# Shaping a minibinder for an Imm8 family immunity protein

The binder covers a mixed surface on an Imm8 family immunity protein from Achromobacter: strands bearing aromatic and acidic side chains, a neighbouring helix, and the end of the target's chain. The binding effects and structures described here are all predictions, with no measurement behind them.

Target sequence: MKVLALKYLGFGNESLNSFAPDHPKNFCLWLDLSIGFLDEDDGDFFQVGICTPTWLAHQVSIRQVVVPRNLLIVEEFCFDVIKKKIEEIIMQSARDSGAESMAALSRYFSWEFDI

Starting binder, 94 residues: MTALERKVADLKRRLRAFIGAEPSNLEEKEEGLAAFRDIRRDARNLFAQNPDIDDPELYDLIARFYEKAAELIKEYKAHVGTPSRFRKIPKYYR

Predicted structure:
């Protein structure tokens, strides 16, 4: 089993360490990820949405039904909590091959090749 | 012009810079890919931050810009005249 690593987690030019959404308990924010094997310089690109229950409830009130693809639901914005969970998912998604690993990651994150 | 309309116009302007263009070297290829990934992410975040959009033309424009950015990502990744193997890993995710 190869080791997957998070190579990039970001939001354009913004530093996530200093970022704070206007409403930390009512938001949805899509982030870019680059994930690849630890021993390789390359990675594949993914996106993940981070949202709160309050935001999601509002979506349901507007649209009646929401299919929550590629969302991580958190009570409030906290970069360290979000990053830790993303890294846990990555670690659990490692498989024997790159293709199998990317397929496993795509269960959680929006894989760029699936666009 | 509303703030949302300004952001949609900005997405359009950023995409227009690449209409009919193709990369001539690795640097241009990676710059294009970065721009398209930014545009695609920004479009997703416009939907996320504006759940109440009731202007169907504006909604459709955002969706089309998202899809166009995704198409450009595919085109640039497949571009034969430049290598696709080099990537830079940003430091600030550490």
């Amino acid at each position: 089993m190869k080791v997957l690593a998070l190579k990039y987690l970001g939001f354009g030019n913004e530093s996530l360490n200093s970022f704070a959404p206007d409403h930390p308990k009512n938001f949805c924010l899509w982030l870019d990820l680059s994930i690849g094997f630890l021993d390789e310089d390359d990675g594949d690109f993914f996106q993940v949405g981070i949202c709160t229950p309050t935001w999601l409830a509002h979506q349901v009130s507007i649209r009646q039904v929401v299919v929550p693809r590629n969302l991580l639901i958190v009570e409030e914005f906290c970069f360290d909590v979000i990053k830790k969970k993303i890294e846990e998912i990555i670690m659990q998604s490692a498989r024997d091959s790159g293709a199998e690993s990317m397929a496993a990651l795509s269960r959680y994150f929006s894989w760029e090749f699936d666009i | 012009m509303t703030a949302l309309e300004r952001k949609v116009a900005d997405l359009k302007r950023r995409l227009r810079a690449f209409i009919g263009a193709e990369p001539s070297n690795l640097e241009e290829k990676e710059e294009g890919l970065a721009a398209f990934r930014d545009i695609r992410r920004d479009a997703r975040n416009l939907f996320a931050q504006n759940p109440d959009i009731d202007d169907p033309e504006l909604y459709d424009l955002i969706a089309r810009f998202y899809e166009k950015a995704a198409e450009l990502i595919k085109e640039y990744k497949a571009h034969v005249g430049t290598p696709s193997r080099f990537r830079k890993i940003p430091k600030y995710y550490r």

The binder's helix 2 runs past the target's Trp30, Asp32 and Phe45, while helix 3 meets Glu112, Phe113 and Ile115. A looping tail follows helix 3. Each variant is built on and compared with the working design, the best one so far.

## Helix 3 and the tail

The binder's Thr82, in the loop after helix 3, makes no lasting contact with the target. Is the T82G variant a weaker or stronger partner?

Prediction: Stronger, it appears. Gly82 makes no lasting contact either, so contacts do not explain the gain. Glycine may let the tail turn more easily. T82G enters the working design.

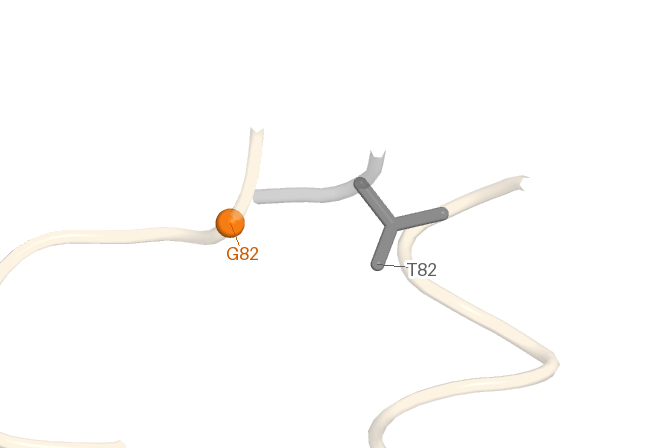
T82G, with no target residue near enough to draw; close-ups show the old side chain in gray, the new one in orange and target residues in blue. Dashes in these pictures mark polar contacts in a single prediction; the text follows the consensus of the predictions, so the two can differ.

Lys74 on helix 3 rests against the target's Ile115 and hydrogen-bonds to its backbone. Evaluate K74D: better binder, worse binder, or equivalent?

Prediction: A much worse binder. Asp74 holds no steady contact, the pose shifts, and the binder's Arg40 and Ile73 also leave Ile115. A short, negative side chain probably suits this acidic end of the target poorly.

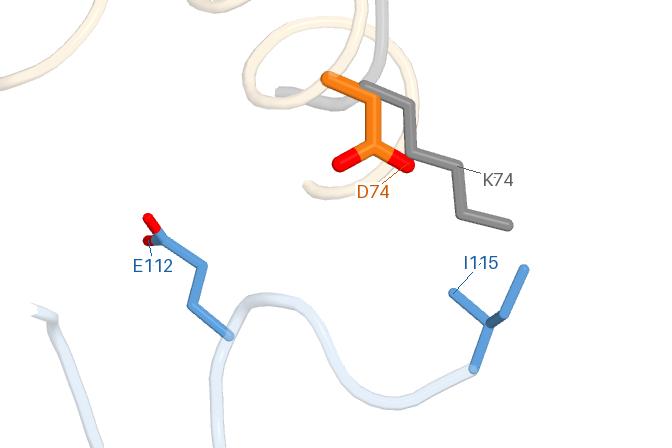
K74D with the target's Glu112 and Ile115.

K74E/F86R changes the same lysine along with the tail's Phe86, which lies against the target's Asp42. Predict the consequence for target engagement.

Prediction: Probably much weaker engagement. Glu74 loses Ile115, and Arg86 only grazes Asp42. The result fits a penalty for acid at position 74, although losing the aromatic ring could also contribute.

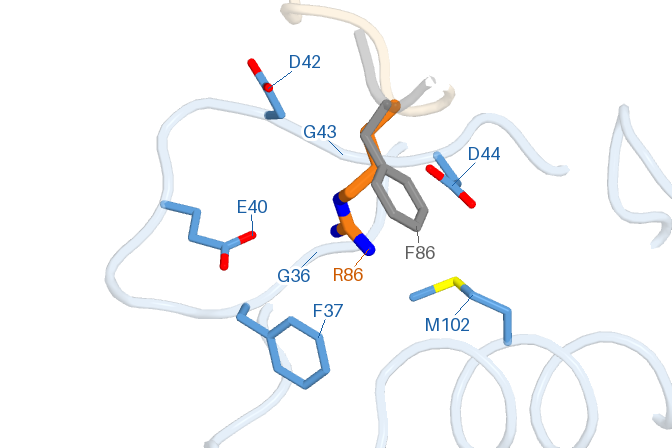
F86R with target residues including Phe37, Asp42 and Met102.

The tail's Tyr92 sits against the target's Lys7 and Tyr8 and hydrogen-bonds to the Lys7 backbone. State whether Y92R is favourable or unfavourable for binding.

Prediction: Strongly favourable. Arg92 itself only brushes Tyr8, but its neighbours gain contacts. Lys88 meets the target's Asp41, Ile89 forms a backbone hydrogen bond with that same residue, and Tyr93 forms one with the target's Ser34. Releasing the tyrosine may let the whole tail settle better. Y92R is carried forward.

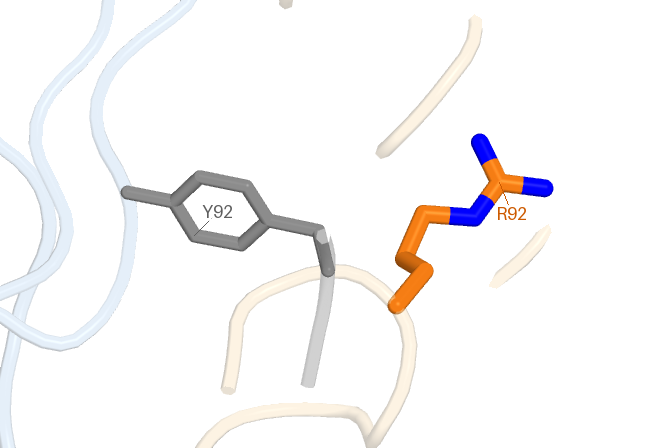
Y92R, with the old binder overlaid on the new pose and no target residue close enough to draw.

Besides that backbone bond, the binder's Ile89 now nestles against the target's Ser34, Asp42 and Gly43. Rate I89N: helps, hurts, or neutral?

Prediction: Hurts badly. Asn89 finds no steady partner, and the tail's Tyr93 and Arg94 lose their links to the target's Ser34 and Asp41. Isoleucine likely provides a hydrophobic anchor that polar asparagine cannot.

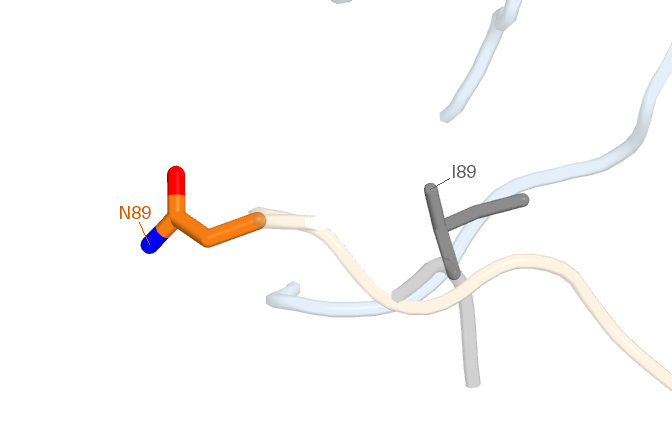
I89N, with the old binder overlaid on the new pose and no target residue within drawing range.

## Helix 2 and the tail

Asn45 on helix 2 lies against the target's Trp30 and hydrogen-bonds to its backbone. Is the N45Q variant a weaker or stronger partner?

Prediction: Weaker, it appears. Gln45 bonds to the backbones of both Cys28 and Trp30 on the target, but packs against Leu29 in place of Trp30. The longer side chain may fit less snugly despite the added hydrogen bond.

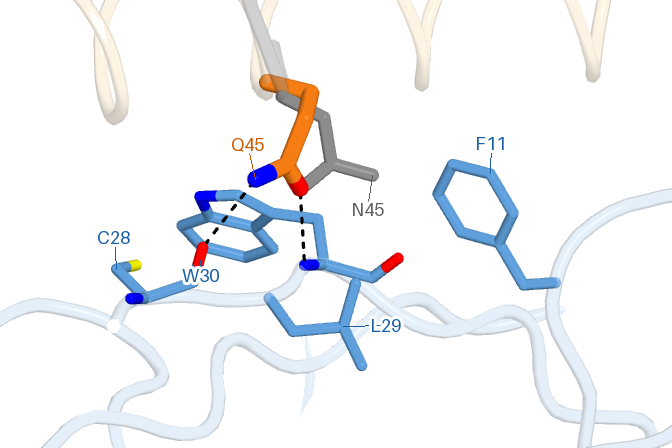
N45Q with the target's Phe11, Cys28, Leu29 and Trp30.

Arg40 on helix 2 hydrogen-bonds to the target's Gln47 and touches Ile115, while the tail's Lys88 leans on the target's Asp41. Evaluate R40Q/K88R: better, worse, or equivalent?

Prediction: A much worse binder. Gln40 and Arg88 hardly reach Gln47 and Asp41, respectively, and the binder's Ile89 loses its backbone bond. Both regions seem to loosen, so neither change can be singled out.

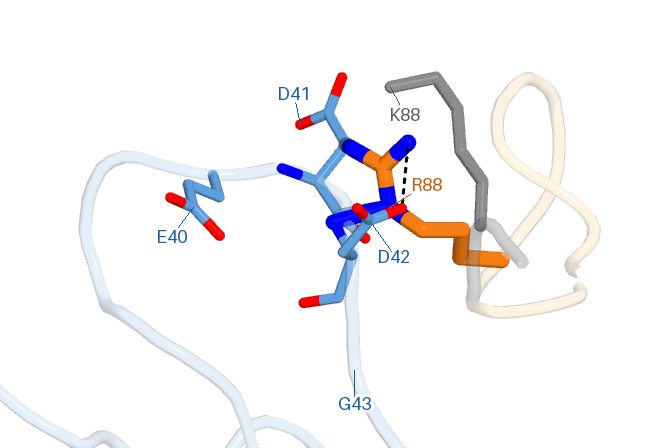
K88R with the target's Glu40, Asp41, Asp42 and Gly43.

Arg94, at the binder's tip, forms a salt bridge with the target's Asp41. Predict the consequence of R94W for target engagement.

Prediction: Probably weaker engagement. Trp94 makes no lasting contact, and the tail's Lys88, Ile89 and Tyr93 each lose an interaction. The charge pair plausibly helps hold the tail against this acidic loop, a job an uncharged ring cannot do.

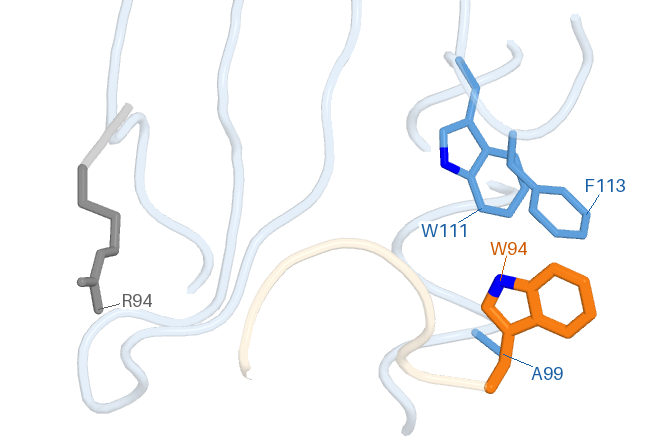
R94W with the target's Ala99, Trp111 and Phe113, the old binder overlaid on the new pose.

The binder's Ile89 sits against the target's Ser34, Asp42 and Gly43, its backbone bonded to Asp41. State whether I89R is favourable or unfavourable.

Prediction: Strongly unfavourable. The pose shifts, Arg89 merely skims the target's Gly12, and the binder's Tyr93 leaves Tyr8 and Ser34. Together with the asparagine result, this suggests that nonpolar packing matters more here than a charge complementary to the nearby acids.

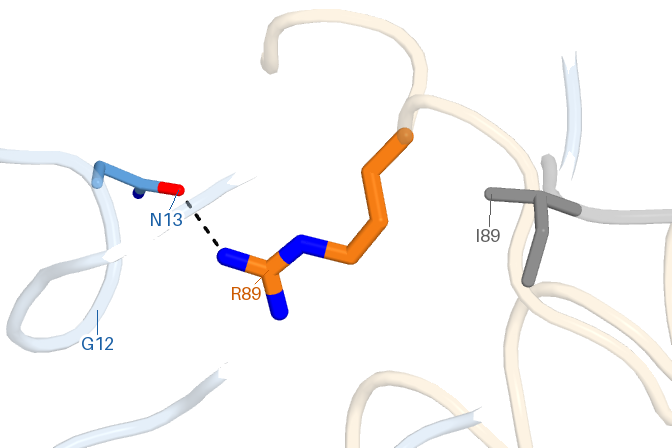
I89R with the target's Gly12 and Asn13, the old binder overlaid on the new pose.

Ala48 on helix 2 touches the target's Cys28, and its backbone hydrogen-bonds to Trp55. The tail's Tyr93 contacts the target's Tyr8, Phe45 and Ser34. Rate A48L/Y93E: helps, hurts, or neutral?

Prediction: Hurts badly. The variant cannot be placed reliably on the target, so its contacts are unknown. Leucine may crowd a tight spot, glutamate may forfeit aromatic packing, or both.

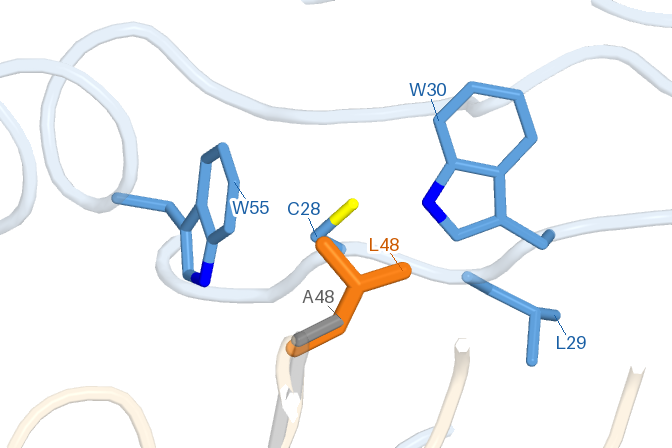
A48L with the target's Cys28, Leu29, Trp30 and Trp55, the variant overlaid on the earlier pose.

## The patch around the target's Trp30

Arg44 on helix 2 lies on the target's Trp30 and hydrogen-bonds to Gln47, while the tail's Arg92 brushes Tyr8. Is the R44M/R92K variant a weaker or stronger partner?

Prediction: Stronger, it appears. Met44 keeps the Trp30 contact without the hydrogen bond, and Lys92 touches the target only lightly. The binder's Leu33 now meets the target's Phe113, and its Phe36 meets Glu112 and Ile115. Helix 3 gives up some contacts, including Lys74 against Ile115 and the salt bridge from Lys77 to Glu112. The new packing may outweigh these losses. Both changes join the working design.

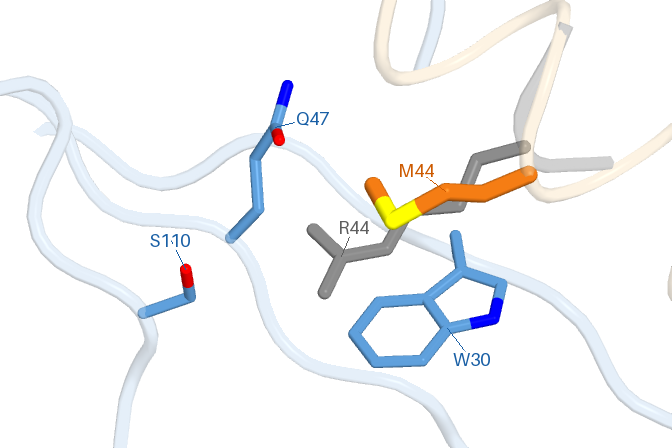
R44M with the target's Trp30, Gln47 and Ser110.

M44R restores arginine where the binder's Met44 rests on the target's Trp30, leaving Lys92 in place. Evaluate it: better, worse, or equivalent?

Prediction: A much worse binder. The hydrogen bond to the target's Gln47 returns, but the binder's Leu33 and Phe36 lose their new packing. This reversal isolates the value of Met44, whose flexible, nonpolar side chain probably suits the tryptophan and lets helix 2 seat better.

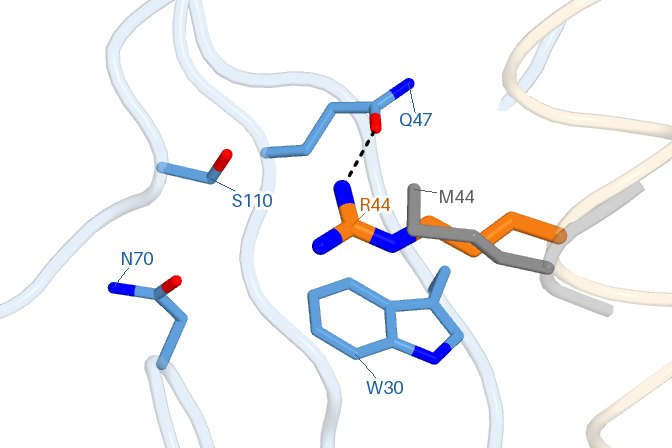
M44R with the target's Trp30, Gln47, Asn70 and Ser110.

Pro51, in the loop after helix 2, touches the target's Ile62 and makes a backbone hydrogen bond with Arg63. Predict the consequence of P51Y for target engagement.

Prediction: Probably no real change in engagement. Tyr51 still touches Ile62, though the Arg63 bond is gone. This edge of the interface seems to tolerate a large ring without rewarding it, and Pro51 stays.

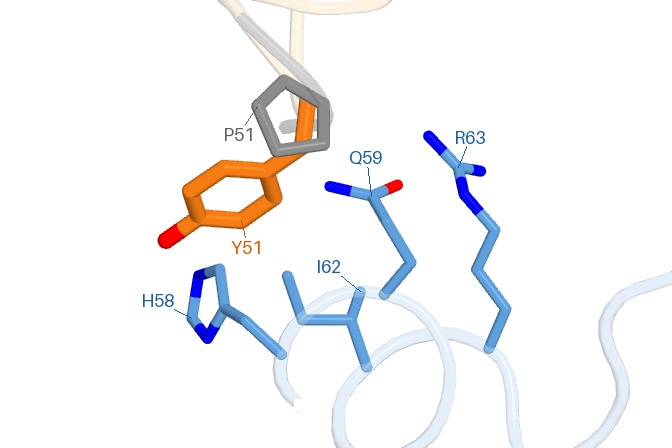
P51Y with the target's His58, Gln59, Ile62 and Arg63.

## Along the face of helix 2

The binder's Leu33 packs against the target's Phe113, and its Lys88 now only grazes the target's Asp42. State whether L33K/K88G is favourable or unfavourable.

Prediction: Strongly unfavourable. Lys33 keeps the Phe113 contact and adds a salt bridge to the target's Glu112, but the binder's Phe36 and Arg37 stop packing against that glutamate. Gly88 holds no steady contact. Lysine may disturb the local fit, or glycine may slacken the tail; this pair cannot distinguish the two.

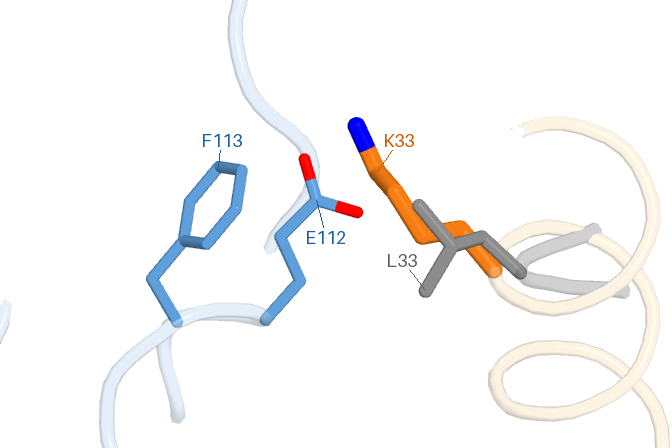
L33K with the target's Glu112 and Phe113.

The binder's Arg37 lies on the target's Phe45, forms a salt bridge with Glu112, and bonds through its backbone to Gln47. Tyr66 on helix 3 just reaches the target's Ile115. Rate R37F/Y66Q: helps, hurts, or neutral?

Prediction: Hurts badly. Phe37 spreads its packing to the target's Asp32, Phe46 and Gln47 but cannot form the salt bridge, and Gln66 remains marginal. The lost charge pair is a plausible cause, though a cost from replacing Tyr66 cannot be excluded.

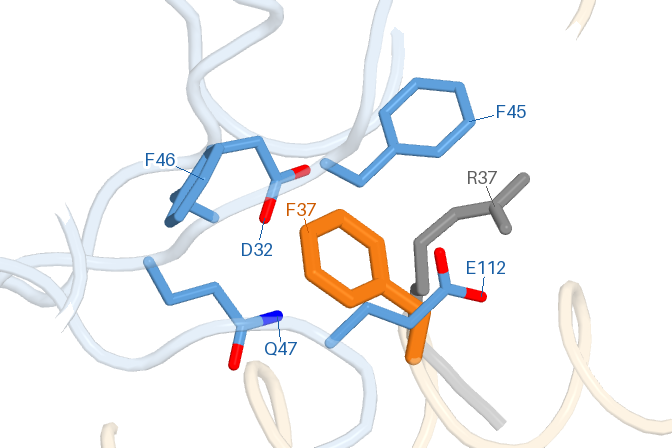
R37F with the target's Asp32, Phe45, Phe46, Gln47 and Glu112.

The binder's Asn45 still packs against the target's Trp30 and bonds to its backbone. Is the N45Y variant a weaker or stronger partner?

Prediction: Much weaker, it appears. Tyr45 lies against the target's Phe11 and Leu29 and loses both Trp30 interactions. Since glutamine also falls short, the site seems to favor asparagine's short reach as well as its amide.

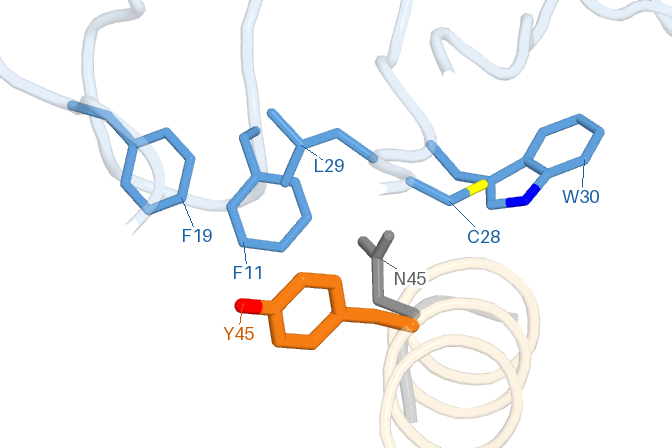
N45Y with the target's Phe11, Phe19, Cys28, Leu29 and Trp30.

## The whole interface

The best design carries R44M/T82G/Y92K relative to the start. It is predicted to be a far better binder, with a confidently modelled interface.

Final sequence: MTALERKVADLKRRLRAFIGAEPSNLEEKEEGLAAFRDIRRDAMNLFAQNPDIDDPELYDLIARFYEKAAELIKEYKAHVGGPSRFRKIPKKYR

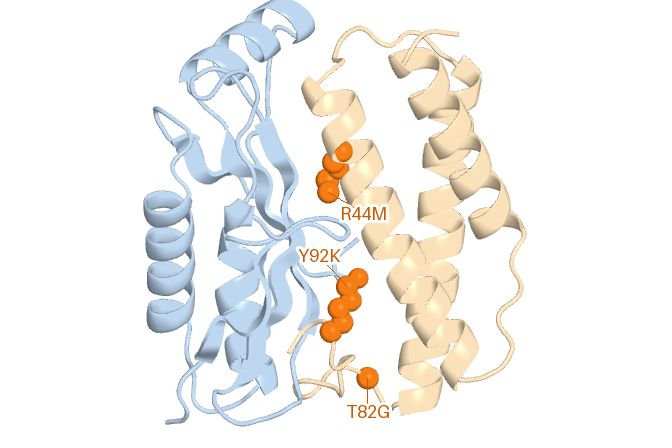
The final complex, with the target pale blue, the binder pale orange and side chains that differ from the start as orange spheres.

On helix 2, the predictions favor nonpolar methionine over arginine at position 44 and compact asparagine at 45, both against the target's Trp30. The binder's Leu33 and Phe36 cover the target's chain end, Arg37 and Arg41 pair with Glu112 and Asp32, and small Ala48 sits against Cys28. Support for these five is less direct, because none is changed alone.

In the tail, the predictions favor hydrophobic Ile89, a positive Arg94 beside the target's Asp41, and glycine at 82. Position 92 does better without its tyrosine, although lysine shows no advantage of its own over arginine. The final model also sets the binder's Phe86 among the target's Leu4, Phe37 and Met102, its Arg87 between Asp44 and Glu112, and its Tyr93 against Tyr8 and Phe45.

The predictions argue against acid at binder position 74, polar or charged replacements at 89, larger side chains at 45, and tryptophan at 94. Above all, they favor side chains that keep their neighbours seated, since an extra hydrogen bond or salt bridge here often comes with lost packing nearby.